Side-chain replacements in a minibinder against an actinomycete cupin

The target is a cupin from Actinomycetes, or possibly one domain of it.

Target sequence: MSHPVDDDSKPVDLAALGATLLAATGEDHAGGRAAKTVLHEPGLRATVIALRAGHELAEHDAPPAATLYVHTGQVQLRSDGREQVLTVGQLIAIPHERHSLFAKTDAVVVLTVRYE

Starting binder sequence: MLTKRDLKKMGYDFLFEPPEKDGTTTIFMEKDKTTYVAKLDKNNRVIYLAYLENGKWKVILKQ

Modelled complex:
């Protein structure tokens, strides 16, 4: 198990960061999407993601293990014709296969990924 | 020209690659705790690269 390296544990204000990221989704280049990694440790990453309603994000690789937490809004987790609707305050384990996240409303989520 | 392969060689960690309907590719990446977005043309050539700073995308490269 790896330990934190250089950040003396400052809390992430998900409401403030989420609002900042949602504002960034207005840029043409990101296509209704913005993300910021807020925890980057050996083997563990947490990324805050903002999506405008109607936009989608997909992982580049299927991670060995991951969770998705919905801070704001409503999203669908989609894989192979299956959909799971998630709303504020819900946490789910992400299946080890490629999947995508679709925003039914403007949304802020936290993706935590174990990686090698 | 800068390509998708070059981005990997430069140390970018690819996080998200949402599907696009126009034949371009959008990749969200990370390097040194900084978030980047790249847009690639149909030949995997980088046509846009920016990093996120204070809620704004700061452009590094634009076609």

All structures here are computer models of the target with the binder, and all binding outcomes are predictions drawn from them.

The first mutant carries N54D, in a binder loop where Asn54 only grazes the target's Thr20. Calculations indicate that the replacement is neutral toward complex formation, so the starting design stays. Asp54 makes no lasting contact, which suggests the position is too peripheral for its charge to matter.

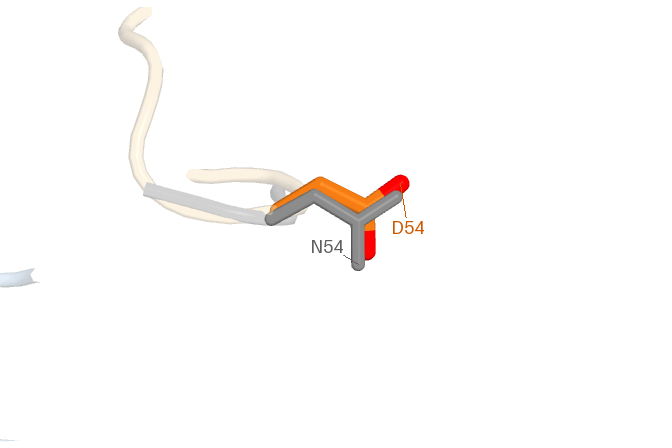
N54D, with no target residue near enough to draw; close-ups show the old side chain in gray, the new one in orange and target residues in blue. Here and below, any dashes link polar atoms that lie close in one sampled model; a bond that most other predictions lack is treated as absent in the text.

E20Y replaces a glutamate in the binder's first strand that forms a salt bridge with the target's Arg33. This mutant is predicted to underperform the starting design and is dropped. It has no reliably modeled pose, so its contacts are unknown, but losing the negative charge opposite the arginine is a plausible cause.

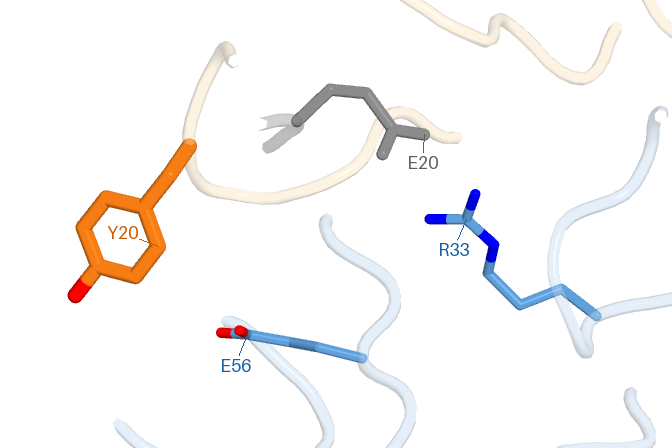
E20Y laid onto the earlier design's pose, with target Arg33 and Glu56.

In the same strand, F14V changes a phenylalanine that rests against the target's His60. The replacement seems to leave predicted affinity intact and is not adopted. Val14 just brushes target Arg45, and the backbone hydrogen bonds from binder Leu15 and Glu17 to target His60 and Ala58 disappear. Those bonds and the aromatic contact appear dispensable.

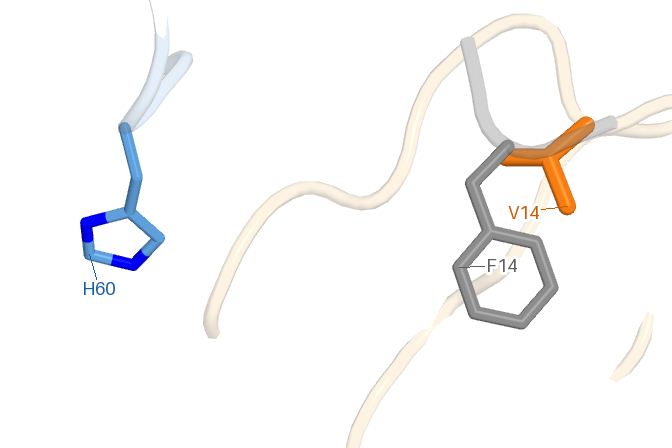
F14V with target His60.

P19R alters a first-strand proline lying against the target's Glu56. The computed effect on complex formation is neutral, and the starting design stands. Despite the nearby acid, Arg19 finds no steady partner, so its charge probably adds little.

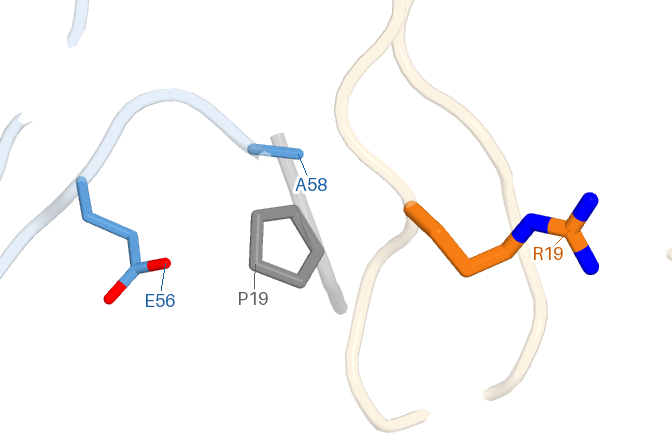
P19R with target Glu56 and Ala58.

P18N changes the neighboring proline, which contacts the target's Arg33 and Leu57. The binder bearing it is predicted to outperform the starting design and becomes the best design so far. Asn18 keeps both contacts and adds hydrogen bonds to target Arg33 and the backbone of Glu56, although the backbone bonds from binder Leu15 and Glu17 are lost. A compact amide likely suits this site because it offers polar groups that proline's side chain lacks, with little extra bulk.

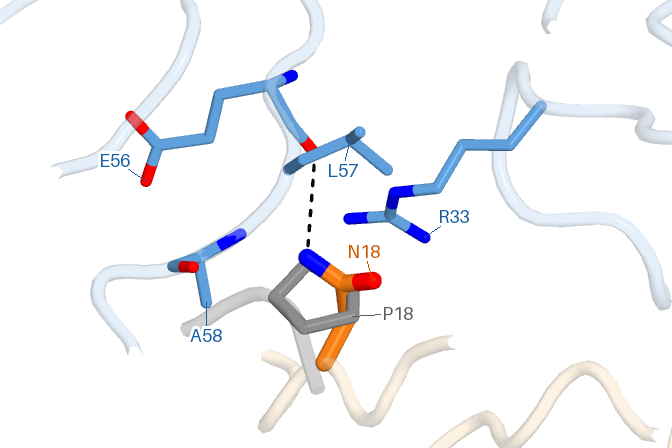
P18N with target Arg33, Glu56, Leu57 and Ala58.

K39R, in the binder's third strand, replaces a lysine that leans on the target's His29. It seems to enhance predicted affinity and is carried forward with P18N. Arg39 still touches His29 and also hydrogen bonds to the target backbone at Asp28 and His29. The broad guanidinium group can probably bridge neighboring carbonyls of this helical segment more readily than lysine's single amine.

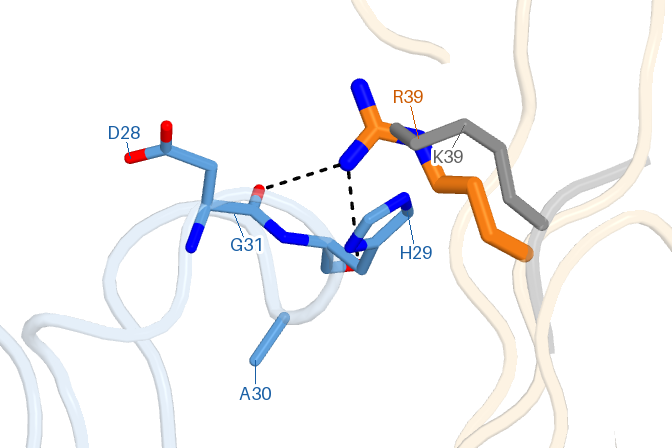
K39R with target Asp28, His29, Ala30 and Gly31.

V37L changes a third-strand valine that sits against the target's Ala30. Calculations indicate no clear effect on complex formation, and valine is retained. Leu37 reaches target His29 as well as Ala30, but binder Thr35 loses contacts with target Lys36 and Thr37. The site apparently accepts either aliphatic side chain.

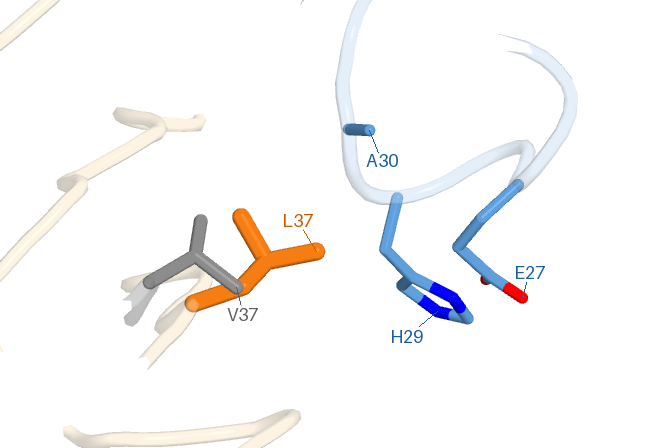
V37L with target Glu27, His29 and Ala30.

N18F replaces the binder's asparagine, which now touches target Arg33, Leu57 and Ala58 and hydrogen bonds to Arg33 and the Glu56 backbone. The mutant is predicted to fall far below the best design so far and is discarded. Phe18 still meets Arg33 and Leu57 but forms neither hydrogen bond. A bulky nonpolar ring seems poorly suited to this partly polar site.

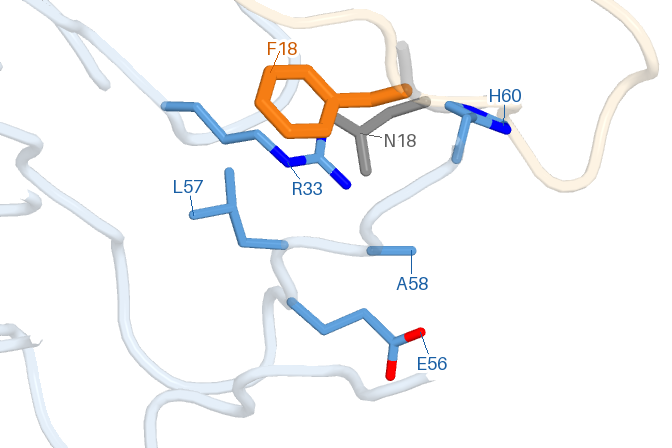
N18F with target Arg33, Glu56, Leu57, Ala58 and His60.

Y48S, in the binder's fourth strand, replaces a tyrosine lying across the target's Glu27 and His29. It seems to diminish predicted affinity sharply, so tyrosine stays. Ser48 hardly reaches His29, and binder Thr26 loses its contact with target Ala30. Serine is probably too short to cover the helical surface as the ring does.

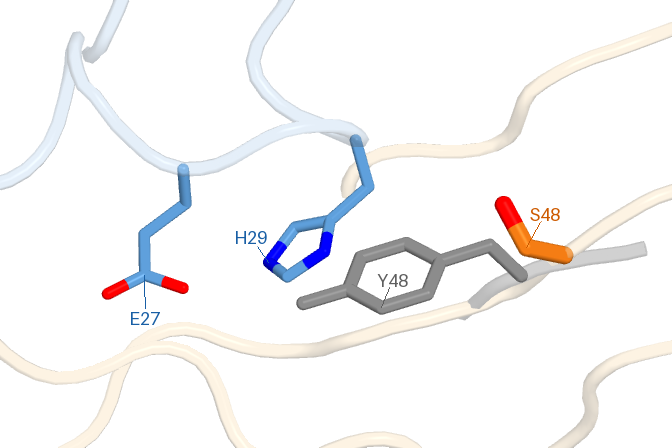
Y48S with target Glu27 and His29.

N54Y returns to the binder loop, where Asn54 has no persistent contact with the target. The calculations find it neutral toward complex formation, and it is not kept. Tyr54 also fails to engage the target steadily, consistent with a position outside the working interface.

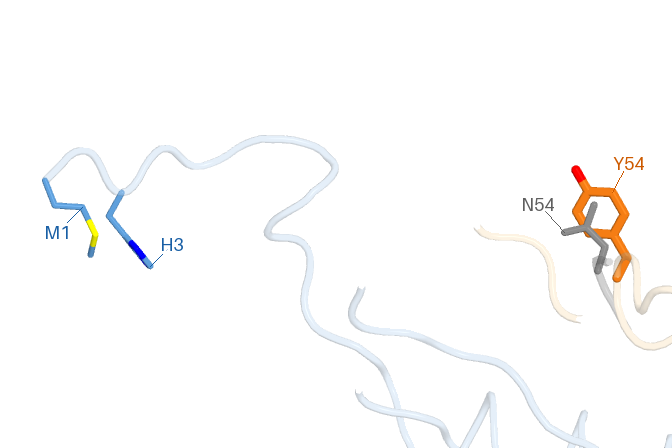
N54Y with target Met1 and His3.

N18H again replaces the binder asparagine that hydrogen bonds to target Arg33 and the Glu56 backbone. This binder is predicted to underperform the best design so far by a wide margin and is set aside. His18 preserves both bonds and adds one to the target's Ala58 backbone, so the local contacts do not explain the result. Farther away, binder Thr26 and Phe28 lose contact with target Ala30 and Ala35. As with phenylalanine, an aromatic ring may be too bulky to let the binder seat well.

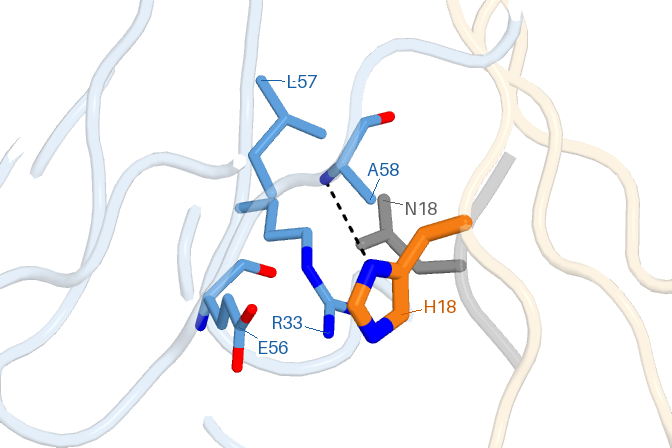
N18H with target Arg33, Glu56, Leu57 and Ala58.

F28Q changes a phenylalanine in the binder's second strand that covers target Arg33, Ala34 and Ala35. The replacement seems to raise predicted affinity and joins P18N and K39R in the best design so far. Gln28 stays against Arg33 and hydrogen bonds to the backbone of target Ala30. Binder Asn18 gives up its bond to Arg33 and gains one to the target's Ala58 backbone, while binder Phe16 gains contact with target Leu111. The benefit may come from satisfying an exposed backbone group, from these nearby adjustments, or from both.

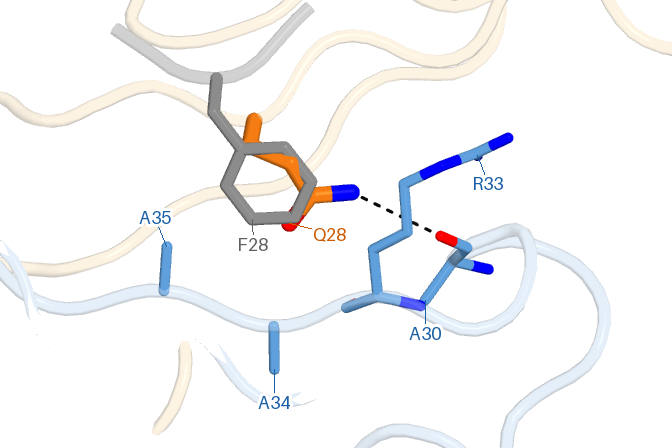
F28Q with target Ala30, Arg33, Ala34 and Ala35.

N18Q lengthens the binder's Asn18, which at this stage touches target Arg33 and bonds to the Ala58 backbone. Calculations indicate that it disfavors complex formation, and asparagine remains. Gln18 makes the same contacts, but binder Gln28 loses its bond to target Ala30 and binder Arg39 no longer rests on target His29. Even an extra methylene may displace the binder, in keeping with a size limit here.

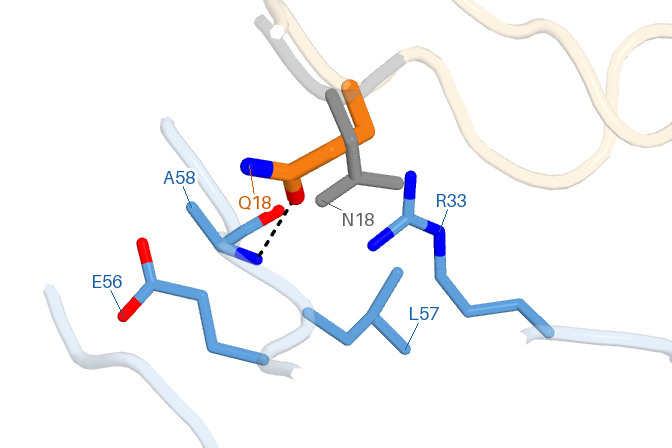
N18Q with target Arg33, Glu56, Leu57 and Ala58.

V37S replaces the binder valine that contacts the target's Ala30. The mutant is predicted to underperform the best design so far and is not carried forward. Ser37 makes only marginal contact with Ala30, and binder Tyr48 loses touch with target Glu27. Since leucine is tolerated, the position likely needs enough nonpolar bulk to meet the alanine's methyl group.

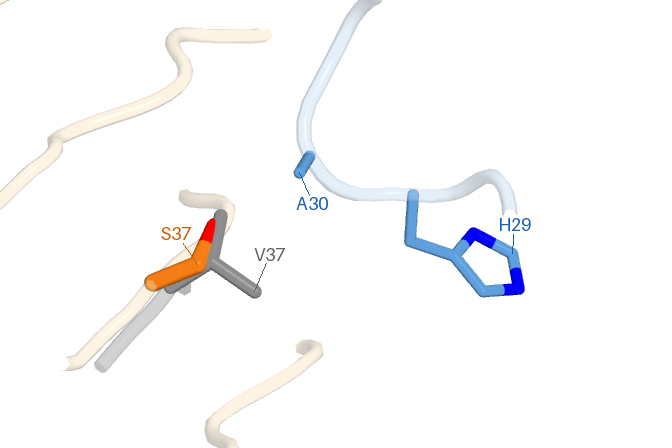
V37S with target His29 and Ala30.

Y48S is now tested alongside Gln28, with binder Tyr48 still lying on target Glu27 and His29. It seems to lower predicted affinity and is dropped. Ser48 again scarcely meets His29, and binder Thr26 and Val37 lose contact with target Ala30. Binder Val37, Trp57 and Val59 come to touch His29, but they apparently cannot substitute for the ring.

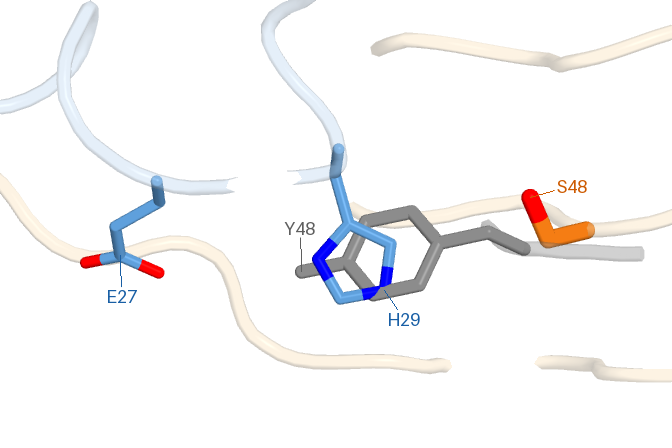
Y48S in the Gln28 design, with target Glu27 and His29.

N18F is likewise retested alongside Gln28, replacing the asparagine that touches target Arg33 and bonds to the Ala58 backbone. Calculations indicate that it strongly disfavors complex formation, so the design is unchanged. Phe18 contacts Arg33 and Leu57 without the hydrogen bond, and binder Gln28 loses its hold on target Ala30 and Arg33. This supports the inference that a large side chain here disturbs the wider interface.

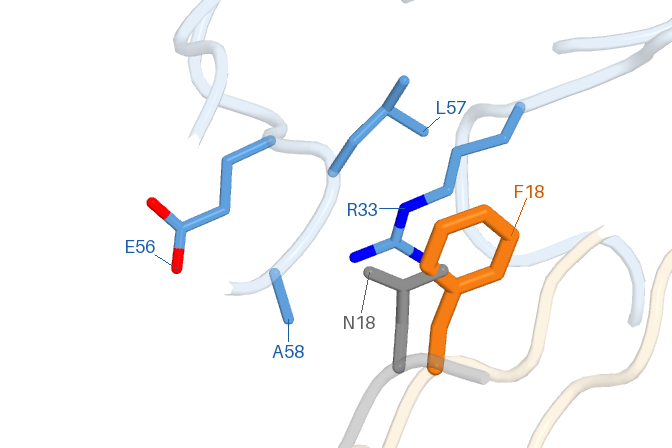
N18F in the Gln28 design, with target Arg33, Glu56, Leu57 and Ala58.

P19K replaces the binder's Pro19, which now only skims target Ala58. The mutant is predicted to perform like the best design so far, and proline stays. Lys19, like arginine before it, has no stable partner, suggesting that this side chain contributes little.

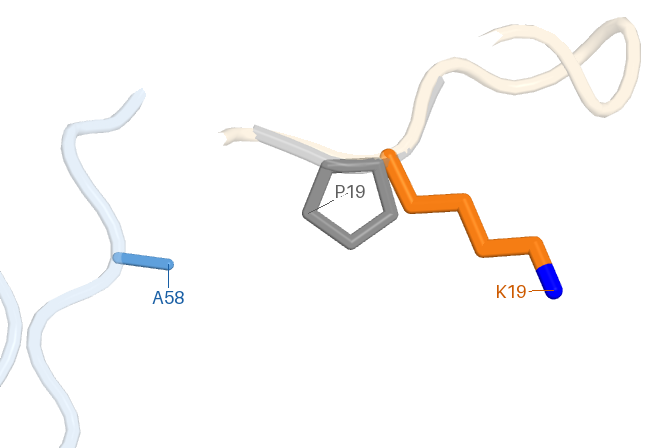
P19K with target Ala58.

Y48F removes the hydroxyl from the binder tyrosine lying on target Glu27 and His29. It seems to leave predicted affinity intact and is not adopted. Phe48 preserves both contacts. Together with the serine mutants, this implies that the ring matters and the hydroxyl is optional.

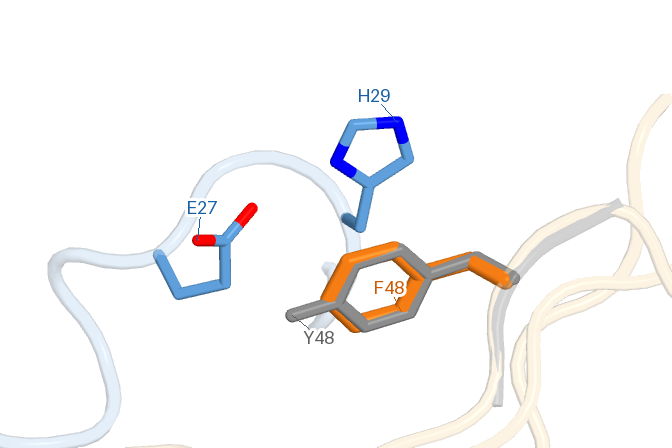
Y48F with target Glu27 and His29.

F16P replaces a first-strand phenylalanine nestled among target Ala35, Ile49, Leu57, His60 and Leu111. The calculations indicate that it strongly disfavors complex formation, and it is discarded. Pro16 retains only the His60 contact, and binder Gln28 shifts from target Ala30 and Arg33 to Ala34 and Ala35. The likely cause is a vacated hydrophobic pocket, though proline may also distort the strand.

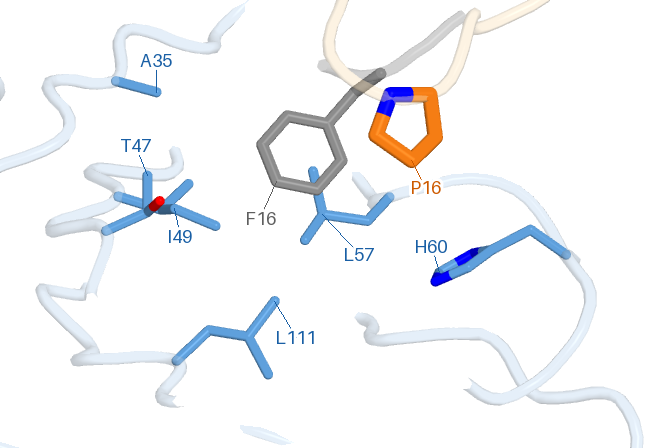
F16P with target Ala35, Thr47, Ile49, Leu57, His60 and Leu111.

The overall best design combines P18N, K39R and F28Q. It is predicted to bind far better than the starting design, and its interface is modeled with confidence.

Final binder sequence: MLTKRDLKKMGYDFLFENPEKDGTTTIQMEKDKTTYVARLDKNNRVIYLAYLENGKWKVILKQ

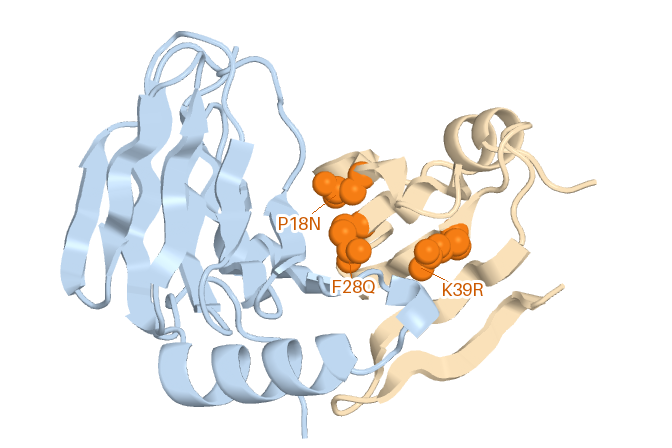
The whole final complex, with the target in pale blue, the binder in pale orange and the side chains that differ from the start as orange spheres.

For this target, the predictions favor a large hydrophobic side chain at binder position 16, filling the pocket around target Ile49, Leu57 and Leu111. Against the helical stretch from target Glu27 to Ala30, they favor an aromatic ring at binder position 48 and valine or leucine at 37. They also favor polar groups that reach the target's backbone: asparagine at binder position 18 for Ala58, glutamine at 28 for Ala30, and arginine at 39 for Asp28 and His29. Binder Glu20 is best kept opposite target Arg33. The model also uses binder Asp13 against target Arg45, Glu30 and Thr35 along the target strand from Ala35 to Thr37, and Trp57 on the helix around target Ala24, though no mutant tests these.

The predictions disfavor proline at binder position 16, side chains larger than asparagine at 18, tyrosine at 20, and serine at 37 or 48. Positions 14, 19 and 54 tolerate the replacements tried but show no predicted gain from them.